Biochemist: The target is a cyclase/dehydrase from Exiguobacterium.

Target sequence: MRRFDVESTYDTTVDSLWDLLQDASLLTKLTKFPKVRLVGDGASVEGNEVKLFVGVGPVELPWNSAITVVGNQAFCDQGKRLPFPFKRFTHVHRVESRDGKAVMIDEVTFDSYVPNILVEYFVLRPMFQERTRAFQKTLNS

Starting nanobody, numbered sequentially: QVQLQESGGGLVQAGGSLRLSCAASGSIDDFDIMTWYRQAPGKQREWVATMFVAISTYYASSVEGRFTLSRDNAKNTVYLQMNSLKPEDTAVYYCNLADVDGRYWGQGTQVTVSS

Here is the predicted structure of the unmutated complex.
Amino acid sequence: MRRFDVESTYDTTVDSLWDLLQDASLLTKLTKFPKVRLVGDGASVEGNEVKLFVGVGPVELPWNSAITVVGNQAFCDQGKRLPFPFKRFTHVHRVESRDGKAVMIDEVTFDSYVPNILVEYFVLRPMFQERTRAFQKTLNS
Amino acid sequence: QVQLQESGGGLVQAGGSLRLSCAASGSIDDFDIMTWYRQAPGKQREWVATMFVAISTYYASSVEGRFTLSRDNAKNTVYLQMNSLKPEDTAVYYCNLADVDGRYWGQGTQVTVSS
Repeated sequence: MRRFDVESTYDTTVDSLWDLLQDASLLTKLTKFPKVRLVGDGASVEGNEVKLFVGVGPVELPWNSAITVVGNQAFCDQGKRLPFPFKRFTHVHRVESRDGKAVMIDEVTFDSYVPNILVEYFVLRPMFQERTRAFQKTLNS
Repeated sequence: QVQLQESGGGLVQAGGSLRLSCAASGSIDDFDIMTWYRQAPGKQREWVATMFVAISTYYASSVEGRFTLSRDNAKNTVYLQMNSLKPEDTAVYYCNLADVDGRYWGQGTQVTVSS
């Protein structure tokens, strides 16, 4: 089991960042990597299952997440069906205001069939960096 | 199916402490999310604290610094330690445990804080 955090800052309001986060269809449209196809309802609301297919070379693999909402400014996705190499994936999305800007804190715990440190640094951190780029492009005025 | 039972509620004077327990009928090892809610009469249910196991524990701003969520897997029990209680903490407190497949609720325990 491996834990890590990613923090990112946006020149916008907490409410604007929160609204973007809660819609997986917007996330999948804004990022270039990885390729993601949403099936059905992409809202990150209490009790929803967000169903994605993630492109891996010539194939798509399922990534289904159960959503738990915590207060008004955090939600958790728990991997219910995960693509190789993941065994477990739990991700809390938390937002807060800091110095007049919106801050997103991604808190991740996962386990994989391959060395976790390789998955963190070659897969997950690049995905979060791409999301940060895309969200900053969308939200920073 | 896991059944949950809260206990430890009661009447306490402002400034006092209570420890709530949420006892499960089976193992809690597979639950990744452990939450306390509360509901005062005539109000909507309010989030109090959540533990995301192996990640972190979060508290509502109204209770942060006063309440502590913990667990004991050997006893299949989740706890809410409540210190420096205020009259506005008066409510029925509910335990919720969740895994990827479902959510399980207790029936609640009454906490009353007198001024």

The structures and binding effects here are all model predictions, so experiments could show something different.

What happens with Val53→Ile in the binder's CDR2 and Val100→Pro in CDR3?

Structural biologist: Computed binding goes up sharply. Neither residue at 53 makes lasting target contact. Val100 rests against target Gln78 and Lys80, whereas proline meets Gly79 and Lys80. In CDR1, Asp29 gains a salt bridge to target Arg88, and Phe31 reaches target Met1 and hydrogen-bonds through the backbone to Gln78. Proline may stiffen CDR3 usefully, but neither mutation is tested alone. Both enter the current lead.

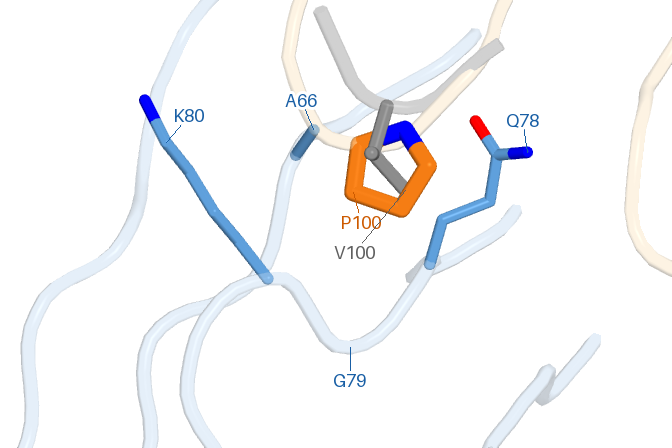
Val100→Pro beside target Gln78, Gly79 and Lys80, with the old side chain gray, the new one orange and target residues blue. Dashes in these pictures mark polar contacts in a single prediction; the description keeps to bonds found in a majority of the models.

Biochemist: And Ala54→Asp in CDR2?

Structural biologist: This variant is much less likely to bind, by the model. Alanine only grazes target Met1, and with aspartate the binder has no reliable placement. A charge may be hard to accommodate here, though no contacts confirm that. Alanine stays.

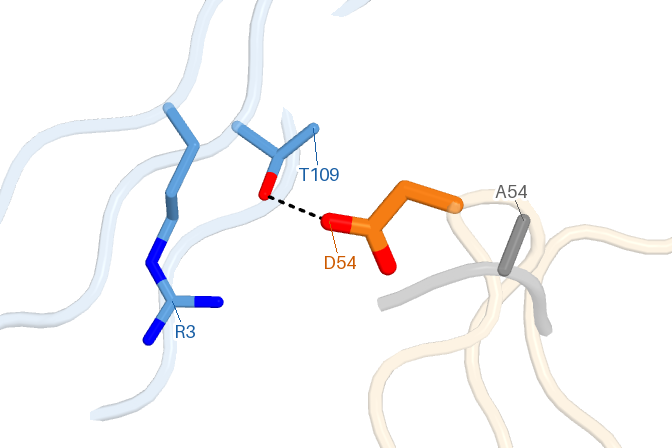
Ala54→Asp near target Arg3 and Thr109.

Biochemist: What about Asp32→Ser in CDR1 with Arg103→Glu in CDR3?

Structural biologist: The pair comes out far behind in the prediction. Asp32 has only a faint touch on target Gln78 to lose. Arg103, however, forms a salt bridge with target Glu46 and hydrogen-bonds to Thr68 and the Ile67 backbone. Glutamate keeps none of this and would probably repel Glu46, making it the likelier cause.

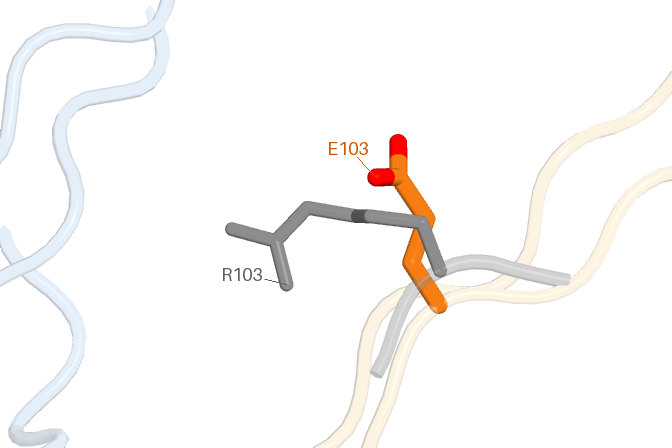
Arg103→Glu, with the old binder laid onto the new pose and no target residue close enough to draw.

Biochemist: How does Ile33→Thr in CDR1 fare with Ala98→Val in CDR3?

Structural biologist: Together they are expected to reduce affinity greatly. Ile33 lies against target Thr68, Cys76 and Gln78; threonine trades that packing for a hydrogen bond to Gln78. Val98 keeps alanine's backbone bond to Gln78 and adds packing there, but binder Pro100 leaves target Gly79 and Lys80. Lost nonpolar coverage or crowding at 98 could be responsible.

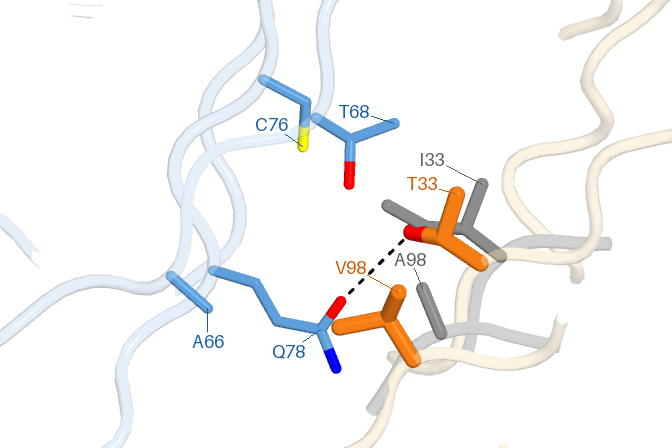
Ile33→Thr and Ala98→Val with target Ala66, Thr68, Cys76 and Gln78.

Biochemist: Suppose the only mutation is Asp99→Asn, in CDR3.

Structural biologist: Computed binding goes down steeply. Both residues merely brush target Gln78, so local contacts don't explain it. Farther off, binder Asp29 loses target Arg88 and binder Phe31 loses Met1 and Gln78, which suggests an indirect effect on how the loops sit.

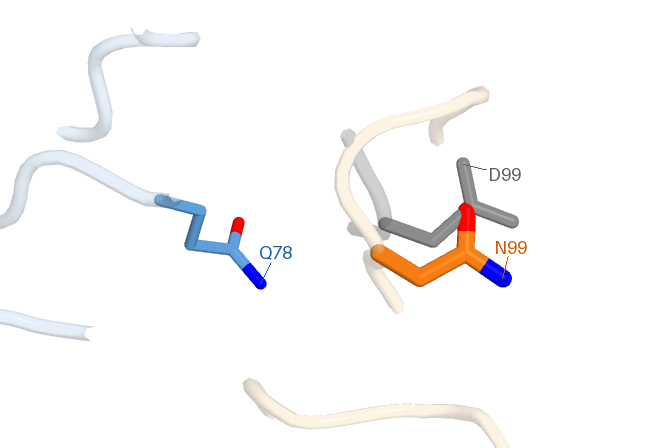
Asp99→Asn beside target Gln78.

Biochemist: What does Phe52→Val do in CDR2?

Structural biologist: It is expected to enhance affinity substantially. Phenylalanine touches target Val70, Cys76 and Val92; valine lets go of Val70 but keeps the others. Binder Phe31 now reaches target Thr90, and binder Ala54 gains packing and a backbone hydrogen bond with target Thr109. A smaller hydrophobic group plausibly lets the loops settle closer to the target's strands. Val52 joins the current lead.

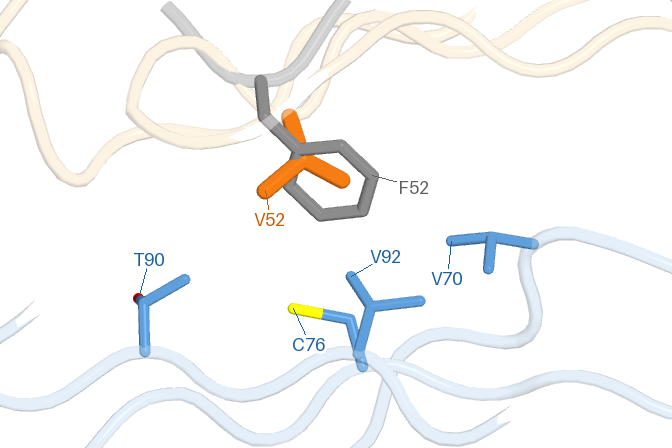
Phe52→Val among target Val70, Cys76, Thr90 and Val92.

Biochemist: On that background, what about Asp99→Thr?

Structural biologist: The prediction is essentially level. Threonine skims target Gln78 just as aspartate does, and other contacts are unchanged. A negative charge therefore seems unnecessary here. The current lead keeps Asp99.

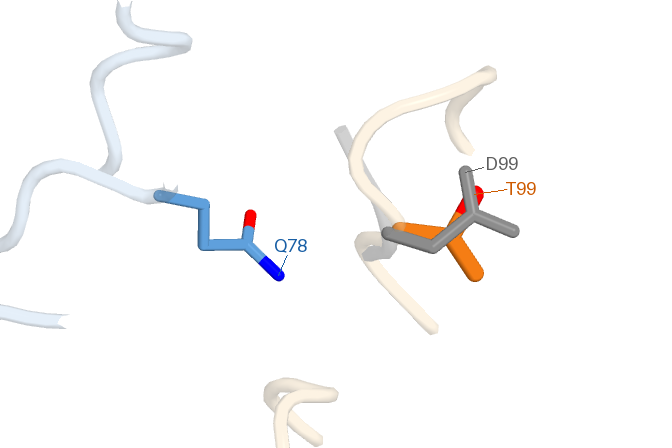
Asp99→Thr next to target Gln78.

Biochemist: And Ala98→Gln with Pro100→Gly, both in CDR3?

Structural biologist: That is expected to hurt considerably. Gln98 hydrogen-bonds to target Gln78, replacing alanine's backbone bond. Glycine gains a backbone bond to target Lys80 but gives up proline's packing along Gln78, Gly79 and Lys80. The binder's Asp29 salt bridge also disappears, as do Phe31's links to target Met1 and Gln78. A looser loop could be the cause, though the mutations aren't separated.

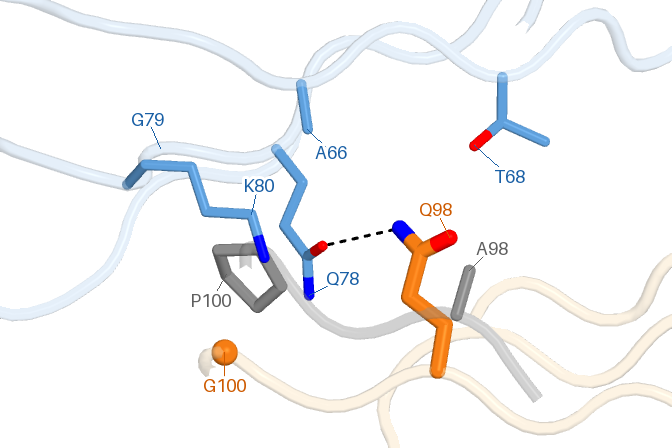
Ala98→Gln and Pro100→Gly with target Ala66, Thr68, Gln78, Gly79 and Lys80.

Biochemist: What about Pro100→Trp by itself?

Structural biologist: The model makes it far less likely to bind. Despite its size, tryptophan only grazes the target stretch from Gln78 to Lys80 where proline nestles, and the same CDR1 contacts vanish. This spot seems to reward a compact fit and a constrained backbone over sheer hydrophobic surface.

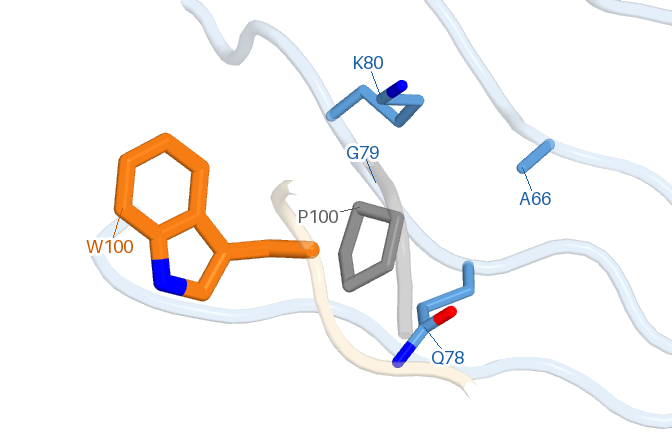
Pro100→Trp alongside target Ala66, Gln78, Gly79 and Lys80.

Biochemist: How about Ala54→Val in CDR2 with Asp101→Ile in CDR3?

Structural biologist: Computed binding drops a long way. Val54 still touches target Thr109 but lacks alanine's backbone hydrogen bond to it. Position 101 hardly meets target Lys80 either way, and binder Phe31 loses target Phe89 and Phe110. Limited room at 54 would fit the aspartate result too, but Ile101 may contribute.

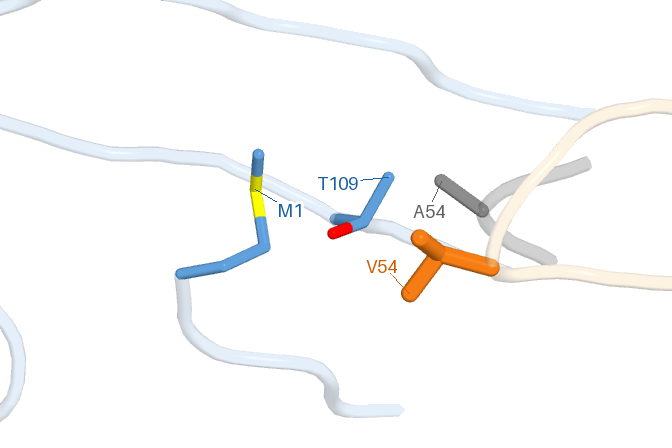
Ala54→Val near target Met1 and Thr109.

Biochemist: What does Asp99→Asn do now that Val52 is present?

Structural biologist: It comes out behind in the prediction, though less severely than before. The marginal contact with target Gln78 persists, while binder Asp29 again loses target Arg88 and Phe31 loses Met1 and Gln78. Since threonine is tolerated, charge removal alone is an unlikely explanation; asparagine may favor a different loop shape.

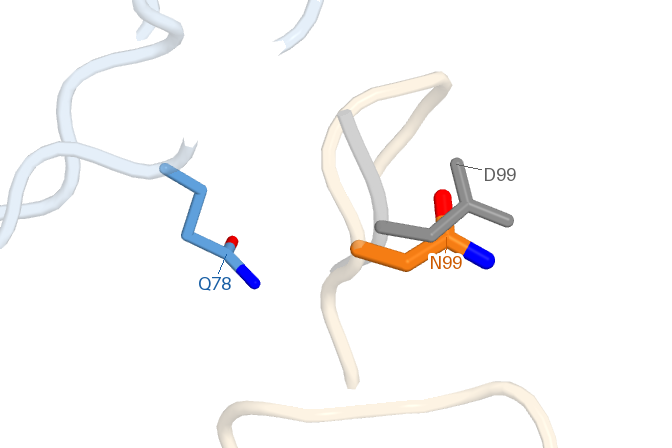
Asp99→Asn with target Gln78.

Biochemist: And Ala98→Ser with Arg103→Lys in CDR3?

Structural biologist: A large reduction in affinity is expected. Serine loses alanine's backbone bond to target Gln78, making only glancing contact there and at Thr68. Lysine retains arginine's links to target Glu46 and Thr68 but misses the Ile67 backbone. The binder's Asp29 and Phe31 lose contacts too. Either mutation could be unsettling the interface.

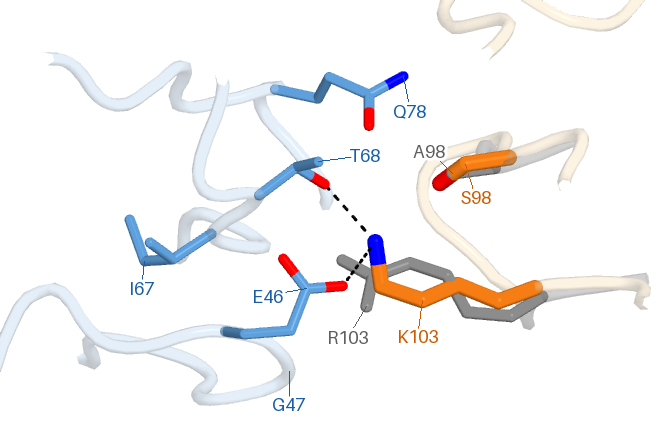
Ala98→Ser and Arg103→Lys with target Glu46, Gly47, Ile67, Thr68 and Gln78.

Biochemist: What comes of Asp29→Trp in CDR1 with Thr50→Met in CDR2?

Structural biologist: The model puts this variant well behind. Aspartate's salt bridge to target Arg88 gives way to a slight touch from tryptophan. Met50 keeps threonine's contact with target Val70 and adds Thr68, while binder Phe31 loses target Thr90. The missing charge pair may outweigh the added packing, or methionine may be too bulky.

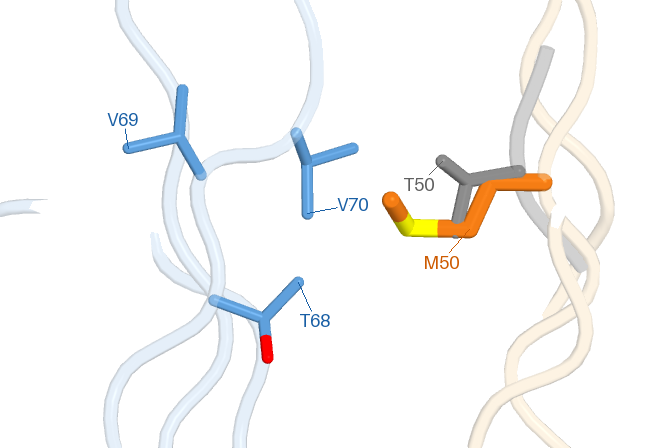
Thr50→Met beside target Thr68, Val69 and Val70.

Biochemist: What about Arg103→Lys alone?

Structural biologist: Even alone, it is expected to hurt badly. Lysine reproduces the salt bridge to target Glu46 and the hydrogen bonds to Thr68 and the Ile67 backbone, so the contacts leave the drop unexplained. Arginine's flat guanidinium group may serve these partners with better geometry than lysine's amine.

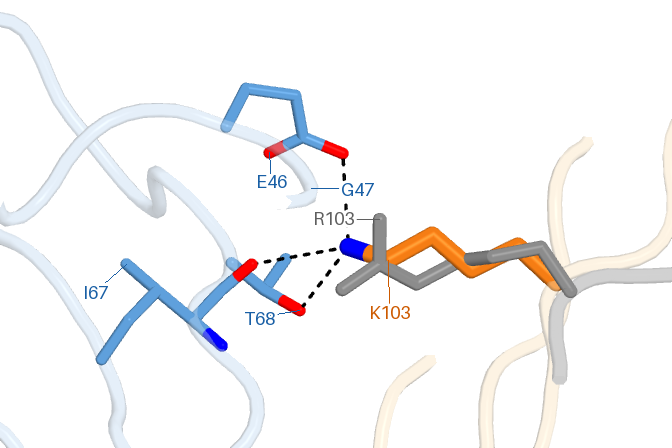
Arg103→Lys with target Glu46, Gly47, Ile67 and Thr68.

Biochemist: And Phe31→Ser in CDR1 with Ala98→His in CDR3?

Structural biologist: Computed binding falls markedly. Phe31 sits among target Met1, Arg88, Phe89, Thr90, Thr109 and Phe110; serine keeps only the backbone bond to Gln78. His98 retains alanine's backbone bond to Gln78 and adds packing and a hydrogen bond with target Thr68. Emptying the aromatic ring's site is the likelier cause, though histidine's share is unknown.

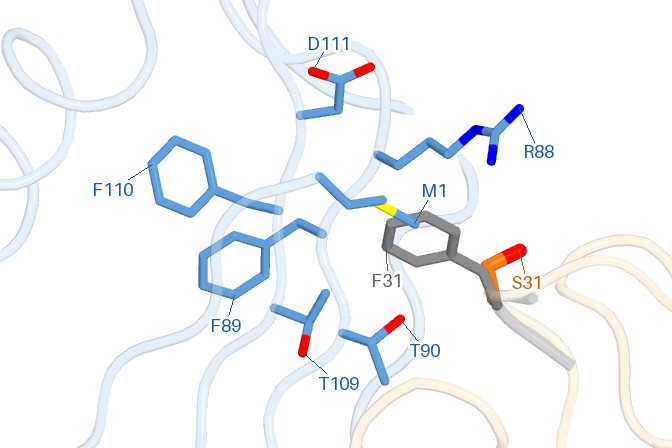
Phe31→Ser with target Met1, Arg88, Phe89, Thr90, Thr109, Phe110 and Asp111.

Biochemist: Which design is best overall?

Structural biologist: The one carrying Phe52→Val, Val53→Ile and Val100→Pro. It comes out far ahead of the start in the prediction, with a confidently modelled interface.

Final sequence: QVQLQESGGGLVQAGGSLRLSCAASGSIDDFDIMTWYRQAPGKQREWVATMVIAISTYYASSVEGRFTLSRDNAKNTVYLQMNSLKPEDTAVYYCNLADPDGRYWGQGTQVTVSS

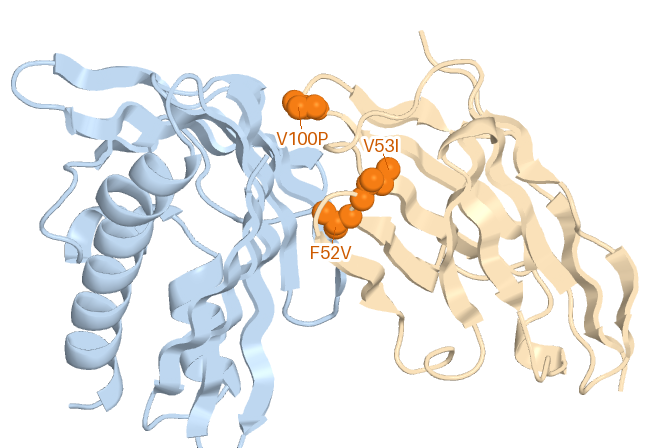
The final complex, with the target pale blue, the binder pale orange and side chains that differ from the start as orange spheres.

Biochemist: So what does this target want from a binder?

Structural biologist: The predictions favor close-fitting nonpolar groups across its strands. On the binder, that means aromatic Phe31 by target Phe89 and Phe110, Ile33 over Thr68 and Cys76, compact Val52 against Cys76 and Val92, and Pro100 along Gln78 to Lys80. Binder Trp47 and Thr50 cover target Val70, while Ile55 and Tyr58 meet Val92 and Glu107.

They also favor binder Arg103 facing target Glu46, and probably Asp29 facing Arg88. Small residues seem to suit binder positions 54 and 98, which make backbone bonds to target Thr109 and Gln78, although 98 is only ever changed alongside another position.

In the binder, the model disfavors aspartate at 54, asparagine at 99, tryptophan at 100 and even lysine at 103. Extra bulk or a new hydrogen bond is no guarantee of better predicted binding, especially when CDR1 loses contacts in exchange.